Side-chain replacements in a minibinder against a Chloroflexota acyltransferase domain

The target was a phospholipid/glycerol acyltransferase domain-containing protein from Chloroflexota, with this sequence: MKFRTLRSIVRFVMNIISDIEVQGLENIPPEHVNILAASNHLGRLDTAALLCVVDREDIIMAVAEKYKNHFLFGAIGRAVDAIWLNRFEADFAALREILVRMKKGGLMVIAPEGTRSKTASLQQGKMGVAFLASKSGYPVVPVALTGTEDAGVIANLKKFRKSKITVKVGEPMTIQIPSGKGREEAMNQATEEIMCQIASMLPESYRGVYKDHPRTKELLNQN

Its site combined hydrophobic helix surfaces, flanking charged residues, and neighbouring strands and loops. The starting binder had 65 residues: MDENEFYKKIVEEFDLDPDEFYLMARIFFGVGEENRELYKDYDDPDFFEKFKKANPDAKLRLFVF

Co-folded model of the target and the binder:
Amino acid sequence: MKFRTLRSIVRFVMNIISDIEVQGLENIPPEHVNILAASNHLGRLDTAALLCVVDREDIIMAVAEKYKNHFLFGAIGRAVDAIWLNRFEADFAALREILVRMKKGGLMVIAPEGTRSKTASLQQGKMGVAFLASKSGYPVVPVALTGTEDAGVIANLKKFRKSKITVKVGEPMTIQIPSGKGREEAMNQATEEIMCQIASMLPESYRGVYKDHPRTKELLNQN
Amino acid sequence: MDENEFYKKIVEEFDLDPDEFYLMARIFFGVGEENRELYKDYDDPDFFEKFKKANPDAKLRLFVF
Repeated sequence: MKFRTLRSIVRFVMNIISDIEVQGLENIPPEHVNILAASNHLGRLDTAALLCVVDREDIIMAVAEKYKNHFLFGAIGRAVDAIWLNRFEADFAALREILVRMKKGGLMVIAPEGTRSKTASLQQGKMGVAFLASKSGYPVVPVALTGTEDAGVIANLKKFRKSKITVKVGEPMTIQIPSGKGREEAMNQATEEIMCQIASMLPESYRGVYKDHPRTKELLNQN
Repeated sequence: MDENEFYKKIVEEFDLDPDEFYLMARIFFGVGEENRELYKDYDDPDFFEKFKKANPDAKLRLFVF
């Protein structure tokens, strides 16, 4: 299935089942300007919601192999030629493919949490986002999603009610990691900054382990 | 492709220094600090088998959706 055809179908279905409000879409640069979009992960509709708001076609996405045969997520993954993450040996190949595609350029989409949240709130971010940003030189664009948590979506569908989904796009961040001593600590700090930026765009109930983080509080006071 | 050749290709294609490769292994595969010496010799023909033996439960830790 062609990407534009899939996107049109996803947009049509999402318009029936949800109302999506978008803020900060101007922070996503035009096609062929490289960025790493870092989003929280709430539910199975996260990719569909993001596909609705982004007009770019140069998407780089890694997806868990368990979704390969899913009617929706498998179709999205195939349409963007997703990198499927599977067994350890294939995982080296998947990591290489991520790096090769980022070297070629595009809009890399990543969930720093590494897994969908079971509590509809932020989990600890993984340093992979900082490594990829540092190695690629891509600026990181924090993205905050609400309303896509599976339990809420299912409840709304049963009541014939549209889910209220929000997508907030933050300002691009430059990630610089020094070579040599202190590199790992700098990656940890960059990861925390990215997650706090996401947290600062979320309602309090979604902020999870970053709710009381001093940096999150600082960012909230600046708004 | 031979696993050691595949790993060498990553190091070369992305100009990884030994410390960067070690951090990549830690970040993406959960390799502990005690394995640091394993990553000093990029030309080791047994690297991937040594990596798997040292890290039997390693899994890719970066997922996107």

Binder helix 1 lay against the target helix bearing F92, R96 and L99, and helix 4 also touched F92. Binder helix 2 covered target L95 and F131 and reached R183 and E184, while the binder's tail met target strand residues A62, V109 and I110. All structures and outcomes described here came from computation, and none was measured experimentally. Each round altered the best design so far, termed the incumbent, and was compared with it.

Round 1 combined F to Y at position 14, I to L at position 27 and F to L at position 28, and predicted binding was greatly reduced. Binder F14 had rested on target L99, V100 and K103, I27 on target M127 and F131, and F28 on target L95, G128, F131 and L132. The variant could not be placed reliably. These hydrophobic contacts may depend on exact shape, but no replacement could be blamed individually.

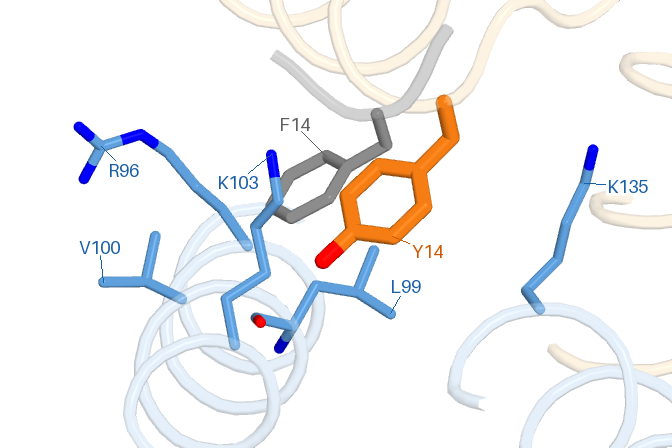
F to Y at position 14, with the old side chain gray, the new one orange, and target L99, V100 and K103 blue. Only one of the repeated predictions is pictured each time, with dashes for its possible hydrogen bonds; the text goes by what most predictions agree on, which may be fewer bonds.

In round 2, I to K at position 27 with V to A at position 64 gave a poorer predicted binder, with no dependable bound arrangement. Lysine would bring a charge to nonpolar target M127 and F131. Alanine would offer less surface where binder V64 had met target A62, V109 and I110. Either could have contributed.

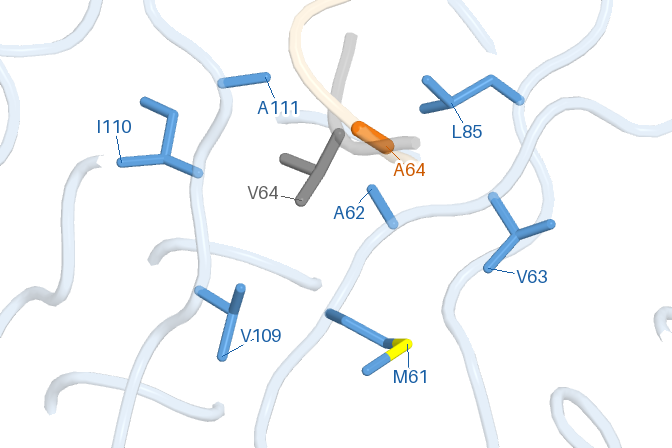
V to A at position 64, with target A62, V109 and I110.

Round 3, L to P at position 23, was predicted to be strongly deleterious. Binder L23 had lain against target R183 and E184, whereas the variant's placement was uncertain. Proline lacks the backbone NH needed for helical hydrogen bonding, so it probably disturbed binder helix 2.

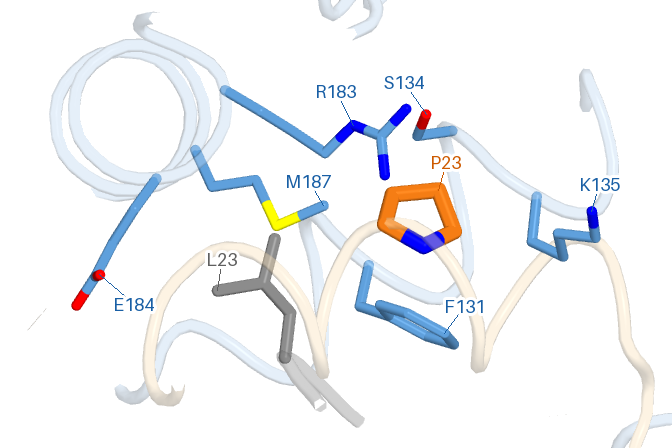
L to P at position 23, overlaid on the earlier design's pose, with target R183, E184 and M187.

Round 4 tested F to A at position 6, and predicted binding was greatly improved. The phenylalanine had contacted target F92, A93 and R96, of which alanine kept F92 and A93. Binder M1 now reached target R96, and binder E3 settled against target D91 despite their like charges. Backbone hydrogen bonds from binder E13 and D15 to target K103 and K135, respectively, were lost. Removing the ring may have let helix 1 seat more favorably. This variant became the incumbent.

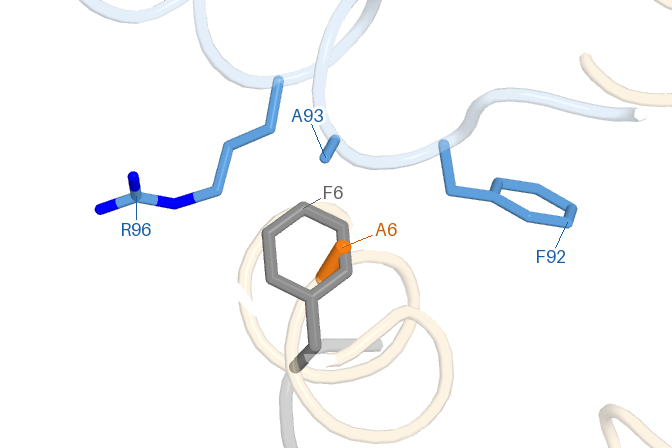
F to A at position 6, with target F92, A93 and R96.

In round 5, G to S at position 32 was predicted to be neutral. Neither residue made lasting contact with the target from this loop. The salt bridge between binder E20 and target R183 disappeared without evident cost, and the incumbent was retained.

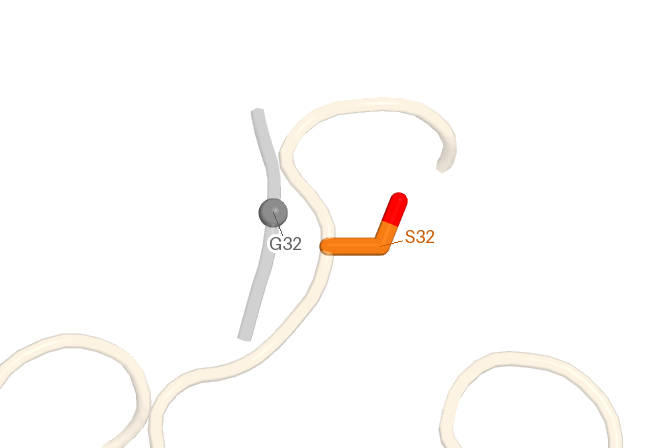
G to S at position 32, with no target residue near enough to be drawn.

Round 6 paired F to I at position 48 with V to M at position 64, leaving predicted binding essentially unchanged. Isoleucine preserved the hydrophobic contact with target F92, while methionine only grazed target A62 and I110, where valine had packed. New contacts, including a backbone hydrogen bond between binder L60 and target E89, may have compensated. Neither replacement was kept.

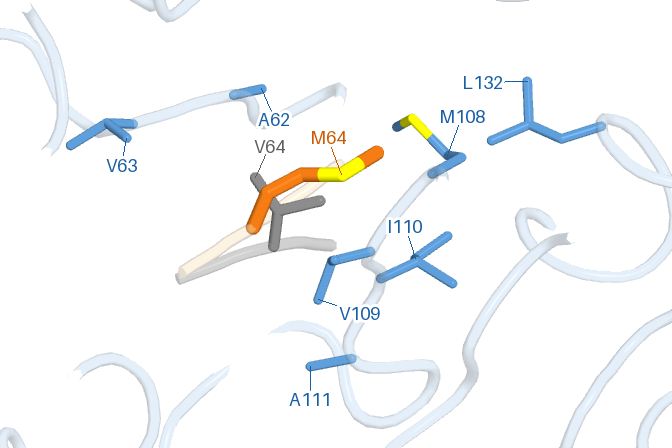
V to M at position 64, with target A62, V109 and I110.

Round 7 introduced D to Q at position 17 and L to H at position 23, a pair expected to hurt binding. Uncharged glutamine gave up the salt bridge from binder D17 to target R183. Histidine retained leucine's contacts with target E184 and M187 but also lost R183. Disengagement from that arginine was a plausible shared cause.

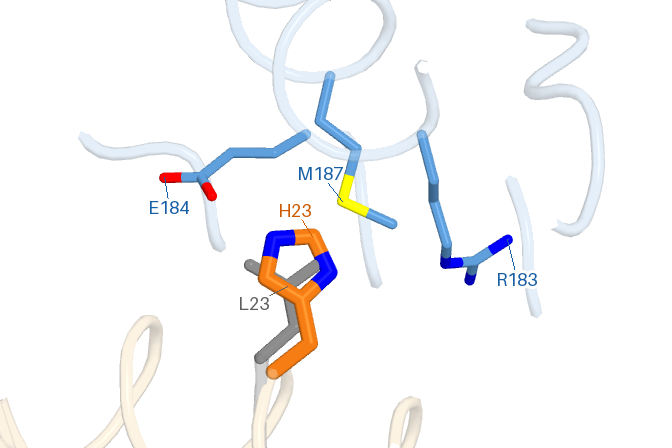
L to H at position 23, with target R183, E184 and M187.

In round 8, R to N at position 26, F to Y at position 29 and K to S at position 59 produced a poorer predicted binder. Asparagine lost the salt bridge to target E184, and serine lost lysine's packing against target F88. Tyrosine stayed on target A90, F92 and L95 and hydrogen-bonded to the backbone of target D91. The losses seemed the likelier explanation, although the effects were not separated.

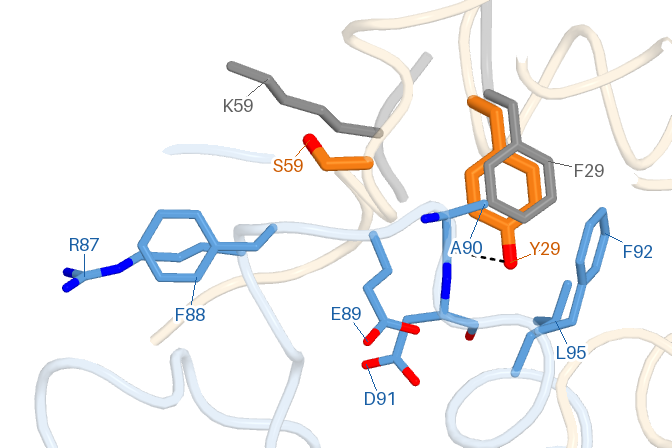
F to Y at position 29 and K to S at position 59, with target F88, D91, F92 and L95.

Round 9, F to Y at position 48, left predicted binding about the same. Both rings lay against target F92, and the added hydroxyl apparently offered little. The incumbent stood.

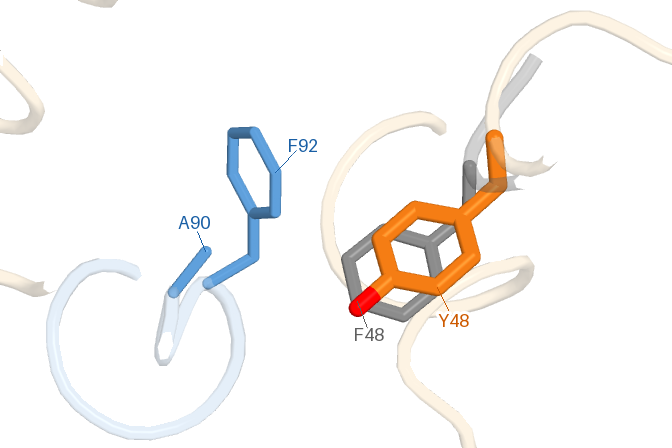
F to Y at position 48, with target A90 and F92.

Round 10 combined E to Q at position 3 with L to S at position 60 and was predicted to be beneficial. Glutamine turned the like-charge approach to target D91 into a hydrogen bond, while preserving bonds to the backbone of target F92 and A93. Binder L60 had simply leaned on target D91, whereas serine touched target L85 and hydrogen-bonded to the target backbone at N86, E89 and D91. Binder A58 lost its backbone bond to target A90. Both replacements plausibly suited this polar loop better, and they were carried forward together.

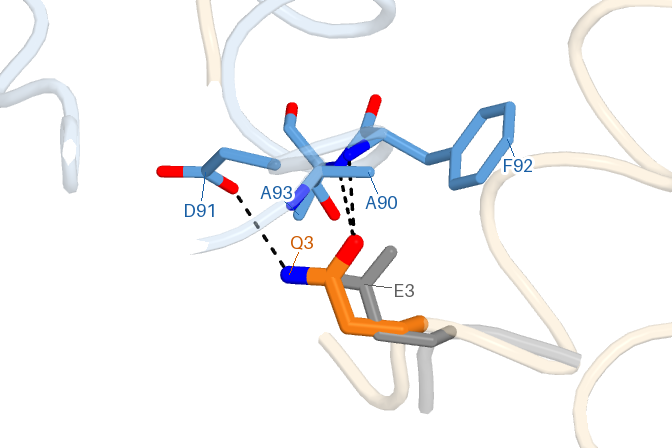
E to Q at position 3, with target D91, F92 and A93.

Round 11 tested L to F at position 16 with F to L at position 51, and predicted binding was reduced. Position 16 contacted target K135 either way. Binder F51 had covered target A90 and F92, but leucine scarcely reached F92. Binder Q3, I10 and F14 also lost some packing, and these losses may have outweighed new backbone hydrogen bonds to target K135 and A90.

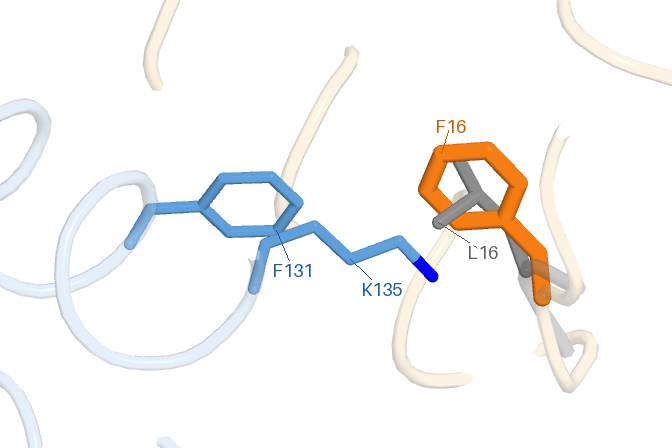
L to F at position 16, with target F131 and K135.

In round 12, F to Y at position 48 with L to I at position 62 was predicted to be neutral. Tyrosine again maintained contact with target F92. Binder L62 had packed against target L85 and I98 and made a backbone hydrogen bond to target R87, whereas isoleucine made only glancing contacts. The tail appeared to tolerate this loosening, but the pair was not adopted.

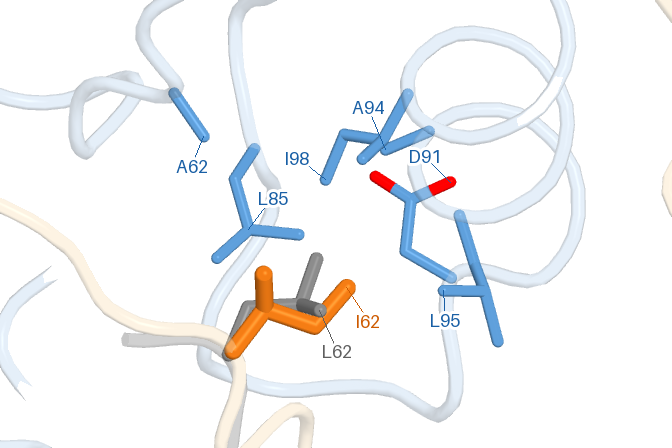
L to I at position 62, with target L85, L95 and I98.

Round 13, R to Q at position 61, was expected neither to help nor to hurt. Arginine had merely brushed target R87, and glutamine was similarly marginal at target G114 and K126. The incumbent remained in place.

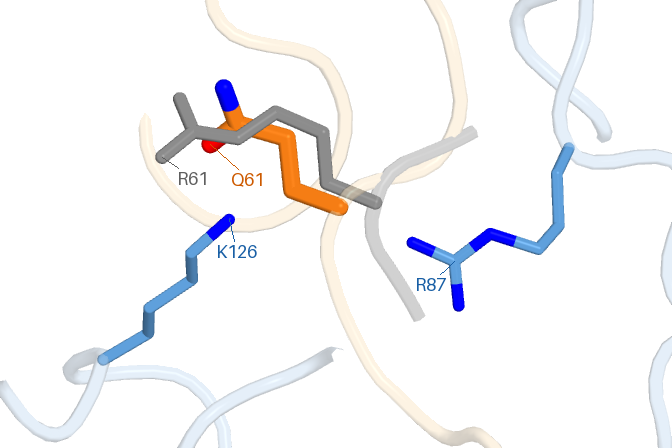
R to Q at position 61, with target R87 and K126.

Round 14 combined Y to A at position 7, M to A at position 24 and K to A at position 50, yielding a better predicted binder. Binder A7 still touched target F92. Binder A24 kept target F131 but gave up methionine's contacts with F92 and L95, and position 50 had no stable target contact in either form. Binder F21 and F47 gained contact with target F92, and binder F63 with target L132. Smaller side chains may have made room for nearby rings, although no replacement was tested alone. All three entered the incumbent.

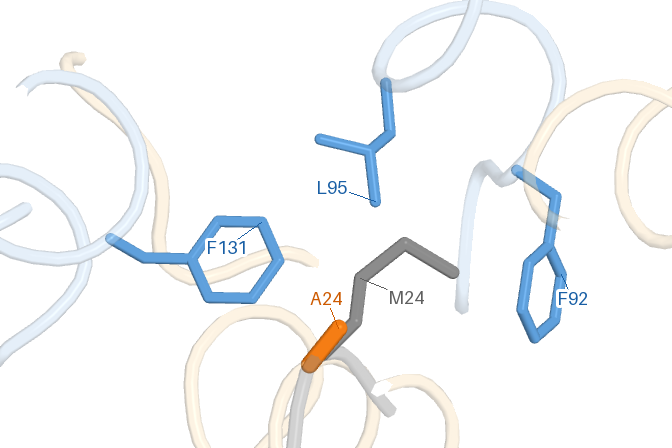
M to A at position 24, with target F92, L95 and F131.

In round 15, F to N at position 21 with A to R at position 58 was predicted to be strongly deleterious, and no reliable complex emerged. Binder F21 had packed against target F92, while binder A58 had only skimmed target F88, E89 and A90. Loss of the ring, crowding of that loop by arginine, or both may have been responsible.

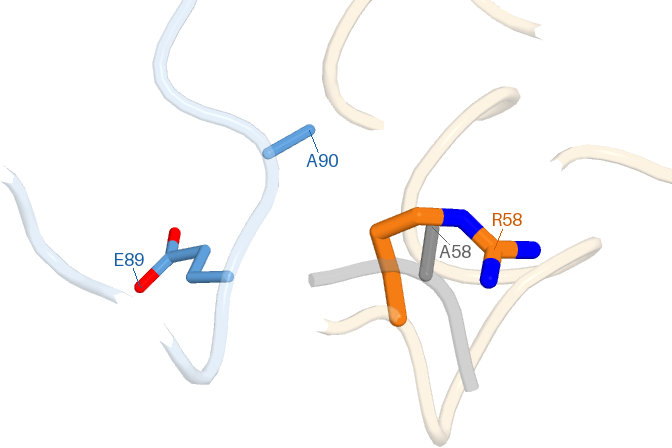
A to R at position 58, with target E89 and A90.

The best design overall was the incumbent from round 14, carrying Q3, A6, A7, A24, A50 and S60. It was a far better predicted binder than the start, with a confidently modelled interface and this sequence: MDQNEAAKKIVEEFDLDPDEFYLAARIFFGVGEENRELYKDYDDPDFFEAFKKANPDAKSRLFVF

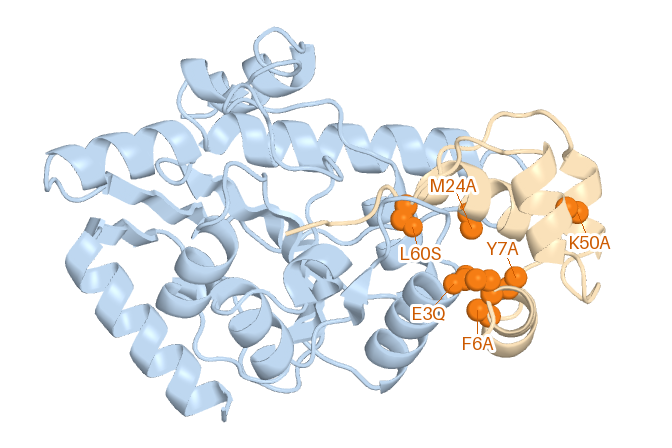
The final complex, with the target pale blue, the binder pale orange and the side chains that differ from the start as orange spheres.

Taken together, the predictions favored a hydrophobic core around target F92, L95 and F131. Binder F21, F29, F47, F48 and F51 surrounded target F92, binder I27 and F28 covered target F131, and binder I10 and F14 followed the target helix from L95 to K103. Small residues were favored among these larger ones, most clearly alanine at position 6, with alanines at positions 7 and 24 supported only as part of a group. At the rim, the favored design paired binder E13, D17, E20 and R26 with oppositely charged target R96, R183, K135 and E184, respectively. It met the acidic target loop around E89 and D91 with uncharged hydrogen-bonding residues, Q3 and S60.

Binder positions 32, 48, 61 and 62 tolerated the replacements tried, as position 64 did methionine, without predicted gain. The predictions argued against a bulky ring at position 6 and proline at position 23. On the weaker evidence of combined replacements, they also disfavored removing the charges at positions 17 and 26, removing the rings at positions 21, 28 and 51, and replacing I27.